# Minibinder trials against a DUF1877 family protein

The target was a DUF1877 family protein from Actinomycetes, possibly a single domain of it.

Target sequence: MGIRYYAYPINAADYERARQNPCLFHGDDPLFDAWGKEEDRPDMLYLDKCWQEFQYLFGVSESRPARPAFMLVQGEVEFTSTGWIAFERALSPAQVREVAADLATITSETLRAEISDLMTLRPNETSEQEFDYVSPLLADAKSFVSRLAEQGKGLVYLIG

Starting binder: VIELRLPANRRPSLDHDDVARLLRRMGYEVISPRAETADGVLPLDRVRFLRPGDELIVEATPL

The predicted pose of the binder on its target:
């Protein structure tokens, strides 16, 4: 299971180029960007495989439409006979601000409640295990996106 | 044979093949990847993900 989430900041002036050609704005090997030596690590967000949990938590449900934070993680890979093609997308500085504001409204209490709903789909896992997985990655996402929002930056992300 | 210790804060879930790929690119051949967790030292396939404070422990040889 090797499909993972990576995001990289972009300057506002680069957004239109990034929207058209996202691959120009992320590393050639994002896994090594995230797990390589600290001195070689670029500025990035690494959410591991948690993009799946965030899609569930932020996406459309029977009771409400997708929340703004869904923009950070929406997408799906295209499977091929030999692997997959990553999903890539750019967010504008305005979209980054919307995501940051929405993420800021999520508390530990609301996260636990929504994870309980998710756990009806994973009978071999406990809500505590999922909270321990999701909570630190959500904190990383909040910190990264909040900082970019303050800097007036967009971002490029890939799922792949 | 050396032992490498990697912090888990950026590597929440790994399997053996992930570790082998990473370390081979870094110049090592993986012998044994394990996780040091609050529940003790476990084989990597017994750990769904690594938590803050955990470490990935890898026995390896230089290539």
């Amino acid at each position: 299971m090797g499909i993972r989430y990576y995001a990289y900041p972009i300057n506002a002036a680069d957004y239109e180029r990034a929207r058209q050609n996202p691959c120009l704005f992320h590393g050639d090997d994002p896994l090594f960007d995230a797990w390589g030596k600290e001195e070689d690590r670029p500025d990035m967000l690494y959410l591991d495989k948690c993009w799946q949990e965030f899609q569930y938590l932020f996406g459309v449900s029977e009771s409400r439409p997708a929340r703004p934070a869904f923009m950070l993680v929406q997408g799906e890979v295209e499977f091929t006979s030999t692997g997959w093609i990553a999903f890539e997308r750019a967010l504008s500085p305005a979209q980054v601000r919307e995501v940051a504001a929405d993420l800021a409204t999520i508390t530990s209490e609301t996260l636990r409640a929504e994870i309980s709903d998710l756990m009806t789909l994973r009978p071999n896992e406990t809500s505590e295990q999922e909270f321990d997985y999701v909570s630190p990655l959500l904190a990383d996402a909040k910190s990264f996106v909040s900082r970019l929002a303050e800097q007036g930056k967009g971002l490029v992300y890939l799922i792949g | 044979v050396i032992e490498l210790r990697l912090p888990a804060n950026r590597r929440p879930s790994l399997d053996h093949d992930d570790v082998a790929r990473l370390l081979r690119r870094m110049g090592y051949e993986v012998i044994s990847p394990r996780a040091e967790t609050a529940d003790g030292v476990l084989p990597l396939d017994r750990v769904r993900f690594l938590r803050p404070g955990d470490e990935l422990i890898v026995e390896a040889t230089p290539l």

Every structure and outcome here was predicted by computer, and none was measured at the bench.

## Trial 1

The mutation was R to L at position 10. This loop arginine hydrogen-bonded to the target's W35 backbone and lay against its similarly charged R41. Relative to the starting binder, predicted binding improved, and the variant became the incumbent. L10 still touched R41, while binder D15 gained a hydrogen bond to target G2 and salt bridges to R4 and K49. Removing a positive charge with no acidic partner in this pose may have helped.

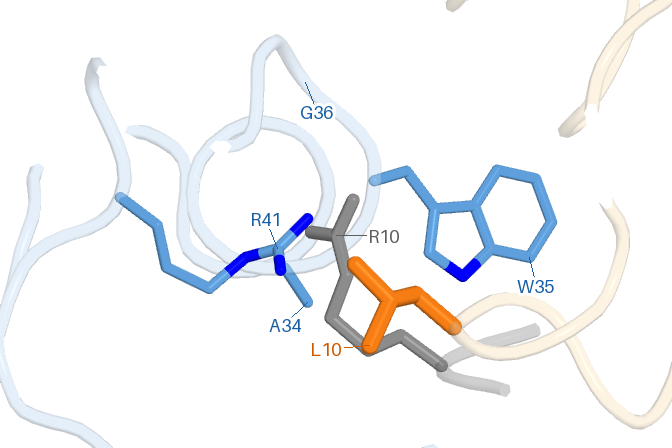
R to L at position 10, with the old side chain gray, the new one orange, and target A34, W35, G36 and R41 blue. Each close-up shows one of several predicted models, with close polar atoms joined by dashes; a bond that most other predictions lack is treated as absent in the text.

## Trial 2

Two loop residues changed: F to L at position 49 and R to E at position 51. F49 rested on target D132 and Y133, and R51 formed a salt bridge with D132. Adding these mutations was expected to make binding much weaker. No reliable complex emerged. Glutamate might repel D132, though losing the aromatic ring could also have mattered.

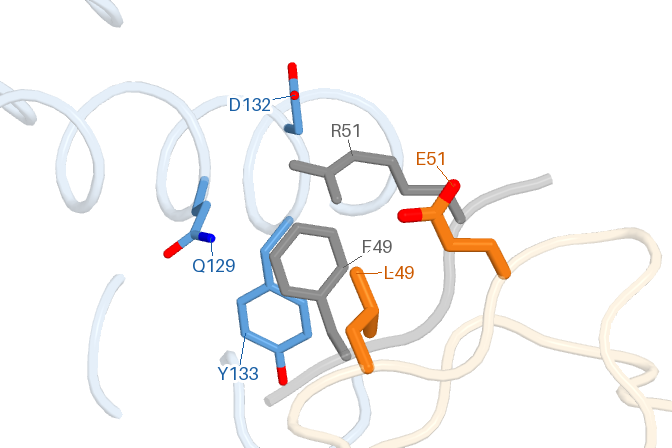
F to L at position 49 and R to E at position 51, near target D132 and Y133.

## Trial 3

The first helix received R to V at positions 21 and 25. Both arginines paired with target D29, with R21 also touching L31 and R25 touching F32. The variant was predicted to bind far worse and could not be placed with confidence. Valine is short, nonpolar and poorly suited to helices, so D29 probably lost its polar partners.

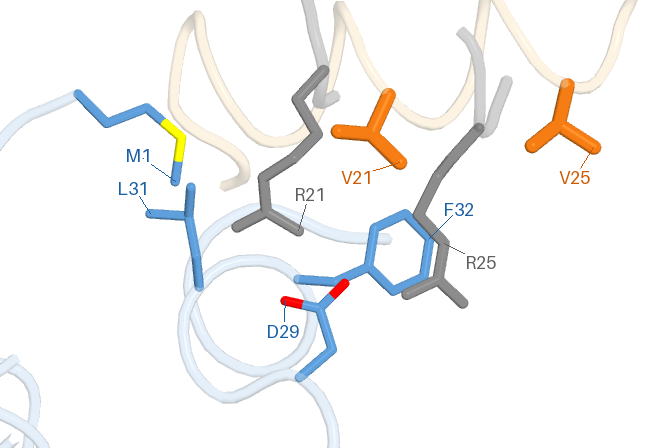
R to V at positions 21 and 25, overlaid on the earlier pose beside target D29, L31 and F32.

## Trial 4

This trial combined R to P at position 11 with F to P at position 49. R11 lay against target W35 and hydrogen-bonded to its backbone, while F49 touched D132 and Y133. Together, the mutations yielded a much looser binder in the prediction, with no dependable pose. Either proline could have distorted its loop as well as removing contacts.

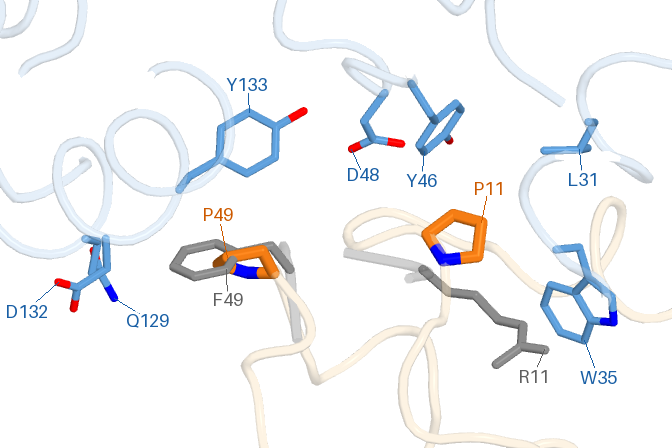
R to P at position 11 and F to P at position 49, with target W35, D132 and Y133.

## Trial 5

R to H at position 51 replaced the binder's salt-bridge partner for target D132. There was reason to expect far weaker binding, and the binder's placement became uncertain. Histidine is shorter and mostly neutral, suggesting that this site needed arginine's reach or charge.

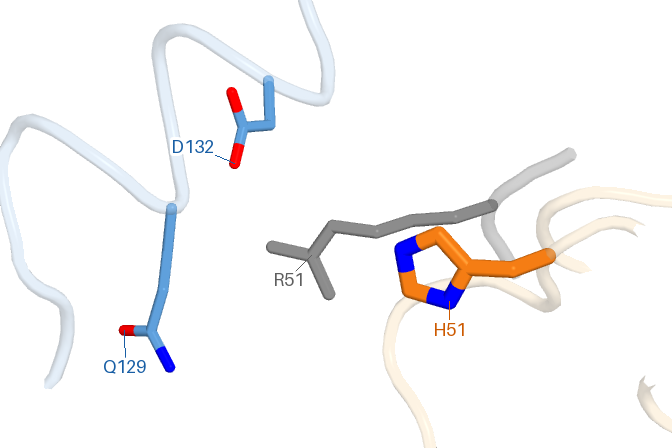
R to H at position 51, beside target Q129 and D132.

## Trial 6

The mutations were D to G at position 17, a helix residue touching target M1, and F to M at position 49, which met target D132 and Y133. With both applied, contact with the target was predicted to weaken sharply. No convincing arrangement remained. Glycine may have loosened the helix, or methionine may have substituted poorly for a flat ring.

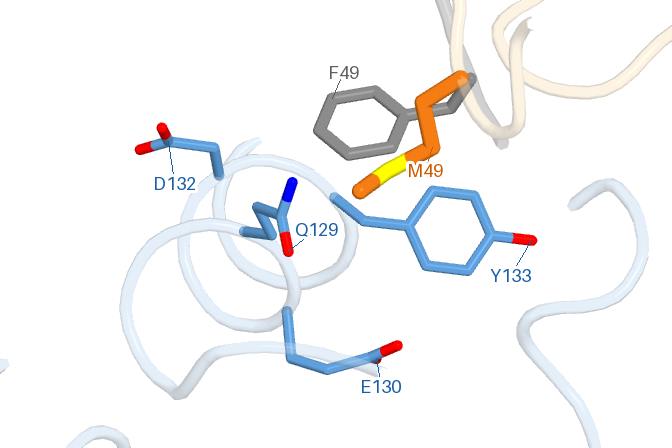
F to M at position 49, near target D132 and Y133.

## Trial 7

This trial paired P to I at position 12 with R to H at position 21. Loop residue P12 touched target D48, while R21 paired with D29 and lay against L31. Predicted binding improved greatly, and both mutations entered the incumbent. I12 settled against target W35 and Y46, H21 hydrogen-bonded to D29, and binder R11 gained a salt bridge and a hydrogen bond to D132. Isoleucine plausibly suited the aromatic patch while histidine preserved a polar contact, but their contributions were not separated.

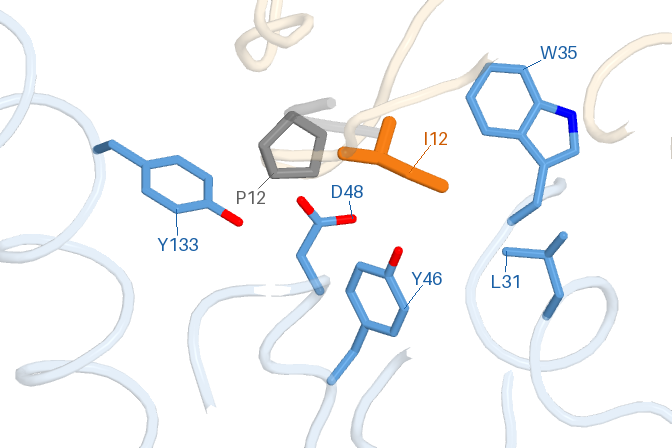
P to I at position 12, among target W35, Y46 and D48.

## Trial 8

The binder received A to P at position 8, a strand site without lasting target contact, and L to E at position 14, a loop site against target W35. Adding the pair was expected to weaken binding considerably. P8 stayed unengaged and E14 still met W35, but binder R11 lost its bonds to D132. A charge against tryptophan or a proline in the strand could have unsettled the loop.

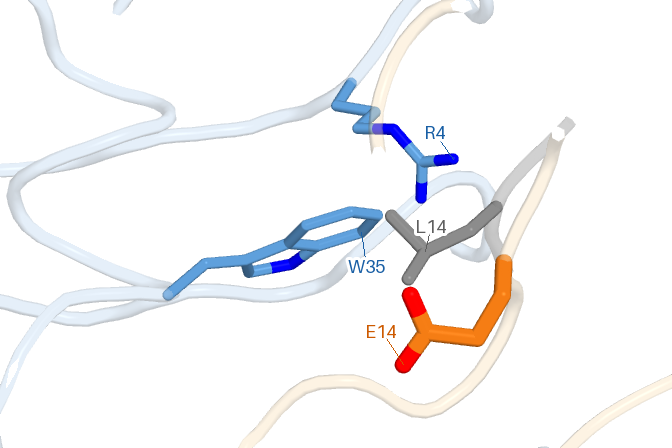
L to E at position 14, beside target R4 and W35.

## Trial 9

D to K at position 18 changed a helix residue that formed a salt bridge with target R4. The variant bound worse in the prediction. K18 reached target L31 and W35 but put a positive charge near R4, and that repulsion probably outweighed the added packing.

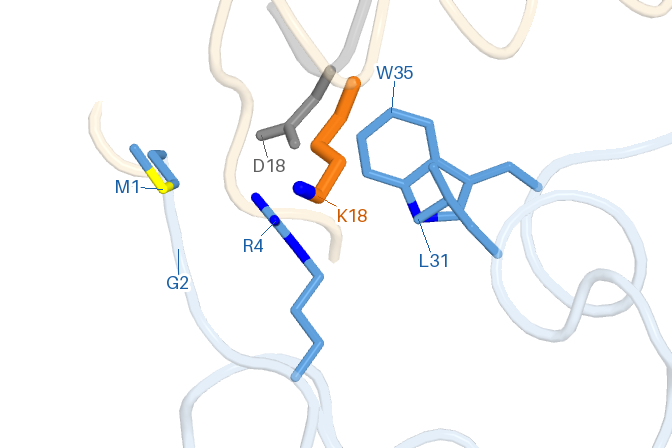
D to K at position 18, near target R4, L31 and W35.

## Trial 10

L to M at position 56 altered a strand residue resting on target W35. The mutation yielded a far looser predicted binder. M56 made no persistent target contact, perhaps because its flexible side chain fitted the tryptophan less well than branched leucine.

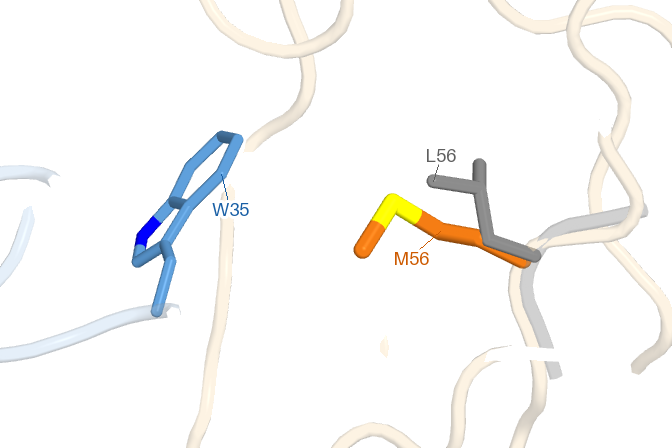
L to M at position 56, with target W35.

## Trial 11

The mutations were L to D at position 22 and F to Y at position 49. Helix residue L22 nestled among target L31, F32 and W35, while F49 contacted D132 and Y133. There was reason to expect much weaker binding. No trustworthy pose was found. Burying aspartate in a hydrophobic patch seemed the likelier cost, although tyrosine was not tested alone.

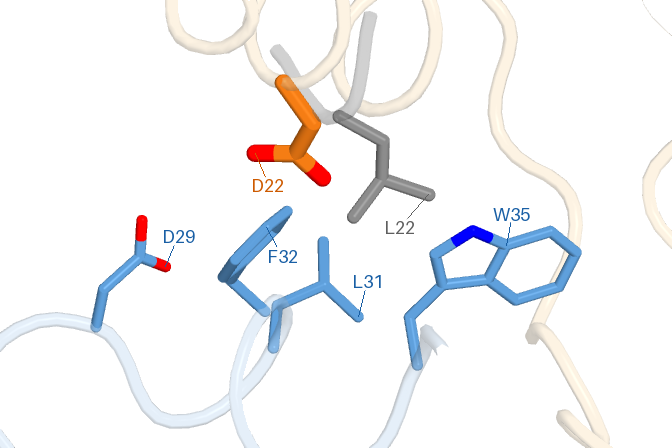
L to D at position 22, overlaid on the earlier pose beside target L31, F32 and W35.

## Trial 12

L to R at position 10 restored the starting residue where leucine now touched target A34, W35 and Y46. With it applied, contact with the target was predicted to strengthen, making this the incumbent. R10 hydrogen-bonded to the A34 and G36 backbones and formed a salt bridge with E38. Binder N9 engaged target W35 and K37, and binder M26 reached W35, though F49 left D132.

R10 was still near target R41, but unlike in the starting design it had an acidic partner. The mutations from trial 7 may have repositioned the loop enough to reverse the preference.

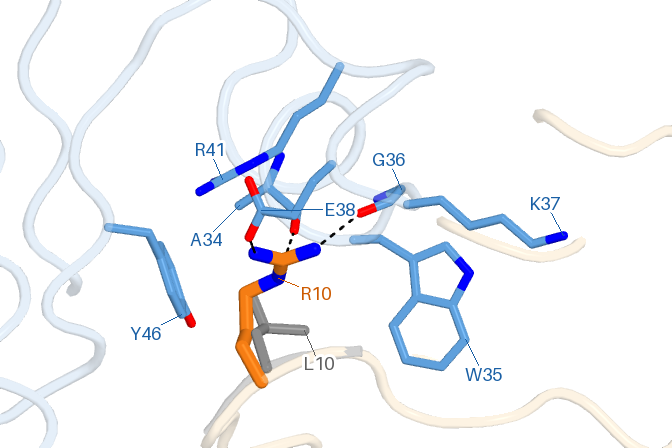
L to R at position 10, among target A34, G36, E38 and R41.

## Trial 13

This trial combined D to F at position 15 with R to V at position 48, both in loops. D15 only grazed target M1, whereas R48 formed salt bridges with E53, E125 and E130, despite nearby R122. Relative to the incumbent, predicted binding deteriorated sharply. F15 lay on target M1 and G2, V48 disengaged, and binder R10 lost its bonds to G36 and E38. Abandoning the acidic cluster was probably the larger cost.

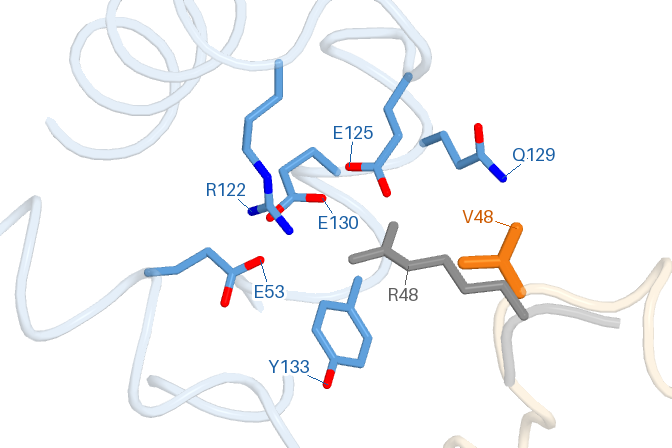
R to V at position 48, facing target E53, E125 and E130.

## Trial 14

L to I at position 14 moved the branch point of a side chain touching target W35. The mutation was expected to make binding much weaker. I14 still touched W35, but binder R10 lost its salt bridge to E38. Branching nearer the backbone may have shifted the loop, though the contacts did not fully explain so large a drop.

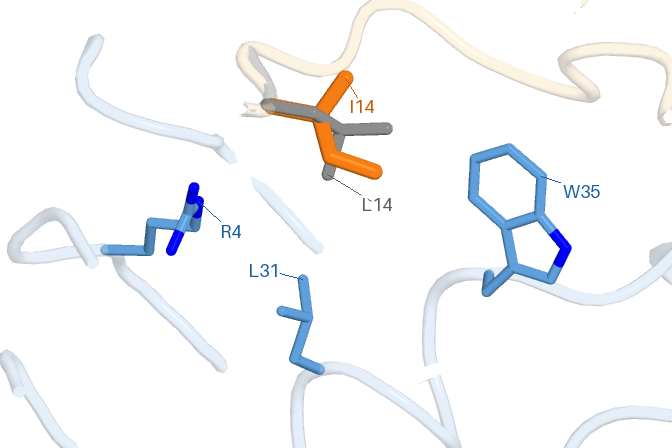
L to I at position 14, near target L31 and W35.

## Trial 15

The mutations were S to A at position 13 and D to E at position 15. S13 made backbone hydrogen bonds to target R4 and D48 and a side-chain bond to D48, while D15 brushed M1. The variant was predicted to bind far worse. A13 kept the backbone bonds and E15 paired with target K49, but the hydroxyl bond disappeared, as did binder R10's bond to G36 and M26's contact with F32. Serine's hydroxyl may have helped hold the loop in place.

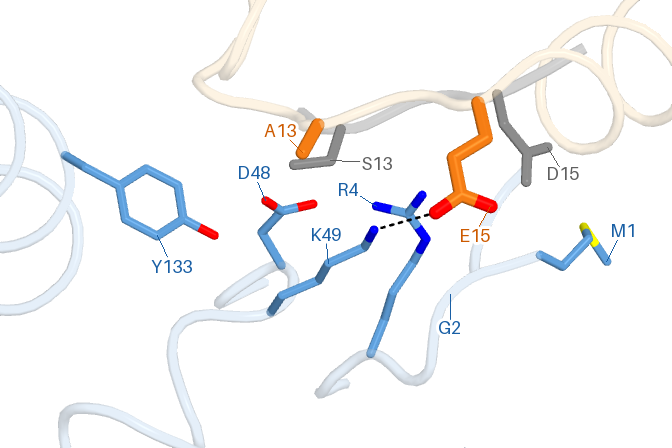
S to A at position 13 and D to E at position 15, near target R4, D48 and K49.

## Trial 16

The binder received H to Y at position 21 and R to T at position 48. H21 hydrogen-bonded to target D29, and R48 engaged E53, E125 and E130. The pair yielded a much looser predicted binder with no settled placement. Threonine, like valine, presumably lacked the length and charge for the acidic cluster, while tyrosine's share remained unknown.

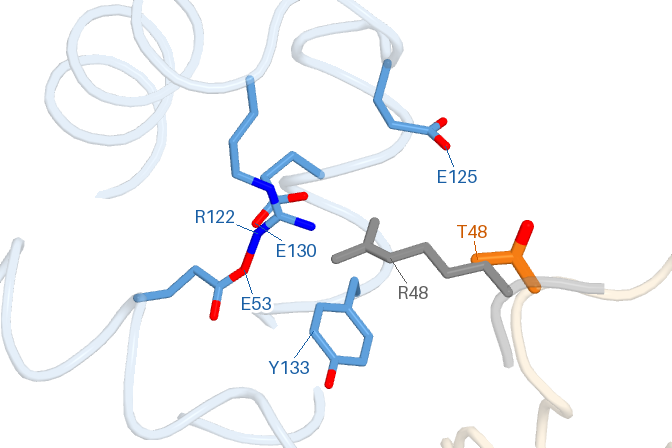
R to T at position 48, facing target E53, E125 and E130.

## Trial 17

R to N at position 11 replaced a loop residue that formed a salt bridge and hydrogen bond with target D132 and touched Y133 and P136. There was reason to expect weaker binding. N11 bonded to the D132 and Y133 backbones and touched P136 and L137, but binder N9 lost W35 and K37, and R10 lost its bond to A34. The neutral hydrogen bonds apparently did not make up for these losses and the missing salt bridge.

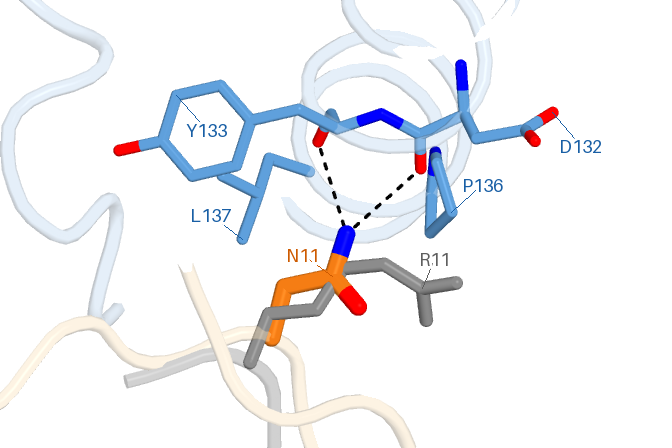
R to N at position 11, beside target D132, Y133, P136 and L137.

## Trial 18

This trial paired R to S at position 10 with R to P at position 51. R10 bonded to target A34, G36 and E38, and R51 to D132. With both applied, contact was predicted to weaken greatly, and no credible pose remained. Given trial 5, losing R51 might have been enough on its own.

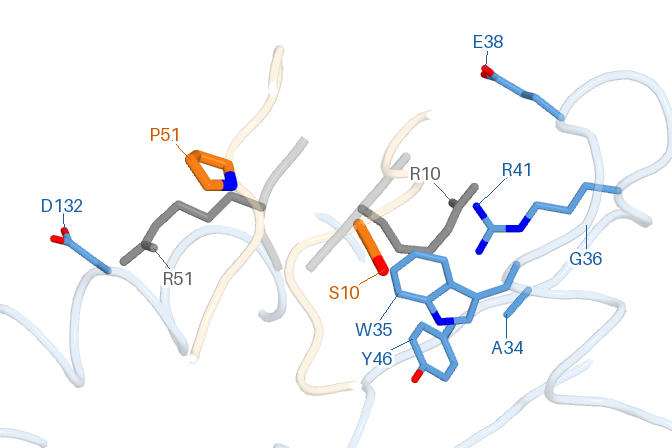
R to S at position 10 and R to P at position 51, with target A34, G36, E38 and D132.

## Trial 19

The mutations were P to T at position 7, a strand site skimming target W35, and I to L at position 12, which sat against W35 and Y46. Predicted binding deteriorated substantially. T7 had no lasting contact and L12 kept both aromatic neighbours, but binder N9 lost W35 and K37, and R10 lost its bond to G36. Either mutation could have reshaped the intervening loop.

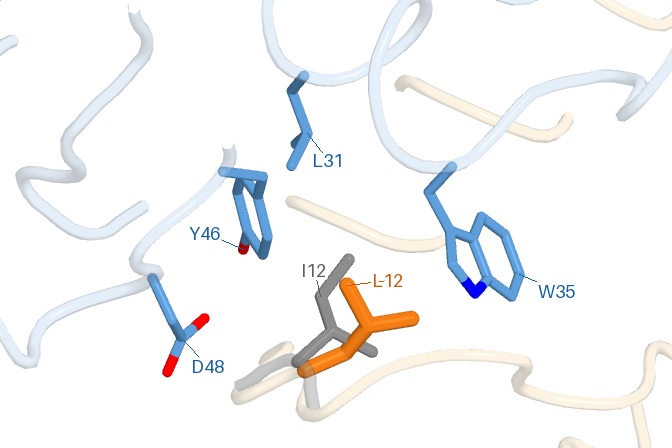
I to L at position 12, against target W35 and Y46.

## The best design and what the target favored

The incumbent from trial 12 was best overall, with a confidently modelled interface and far better predicted binding than the start. Its net mutations were P to I at position 12 and R to H at position 21.

Final binder: VIELRLPANRRISLDHDDVAHLLRRMGYEVISPRAETADGVLPLDRVRFLRPGDELIVEATPL

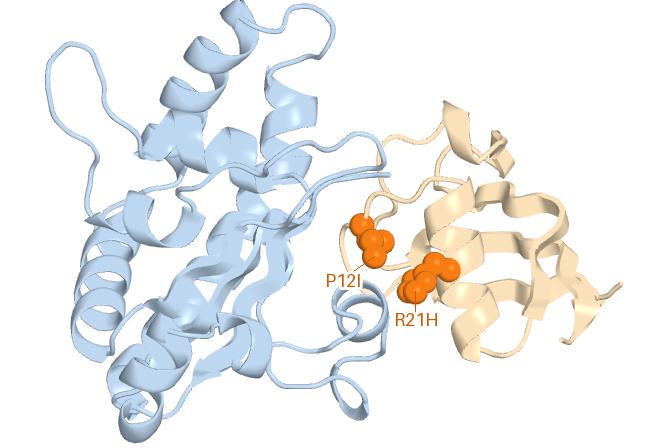
The final complex, with the target pale blue, the binder pale orange, and side chains that differ from the start as orange spheres.

The predictions favored closely fitted hydrophobic side chains around target W35: binder I12, which also met Y46, L14, L56, and L22 and M26, which also met F32. Even I at position 14 or M at position 56 was costly.

Around that patch, they favored long positive side chains facing target acids: binder R11 and R51 for D132, R48 for E53, E125 and E130, and R10 where it could reach E38. Binder D18 supplied a negative charge for target R4, H21 and R25 gave D29 polar partners, S13 offered D48 a hydroxyl, and F49 set a ring against Y133. Support for binder positions 12, 13, 21, 22, 25, 48 and 49 came only from combined mutations, and M26 was never varied.

The predictions argued against shortening or neutralizing the arginines that had acidic partners, placing a positive charge beside target R4, and putting acids into the hydrophobic patch. They also favored preserving the shape of the binder's loop from N9 to L14, where modest changes often cost neighbouring residues their contacts.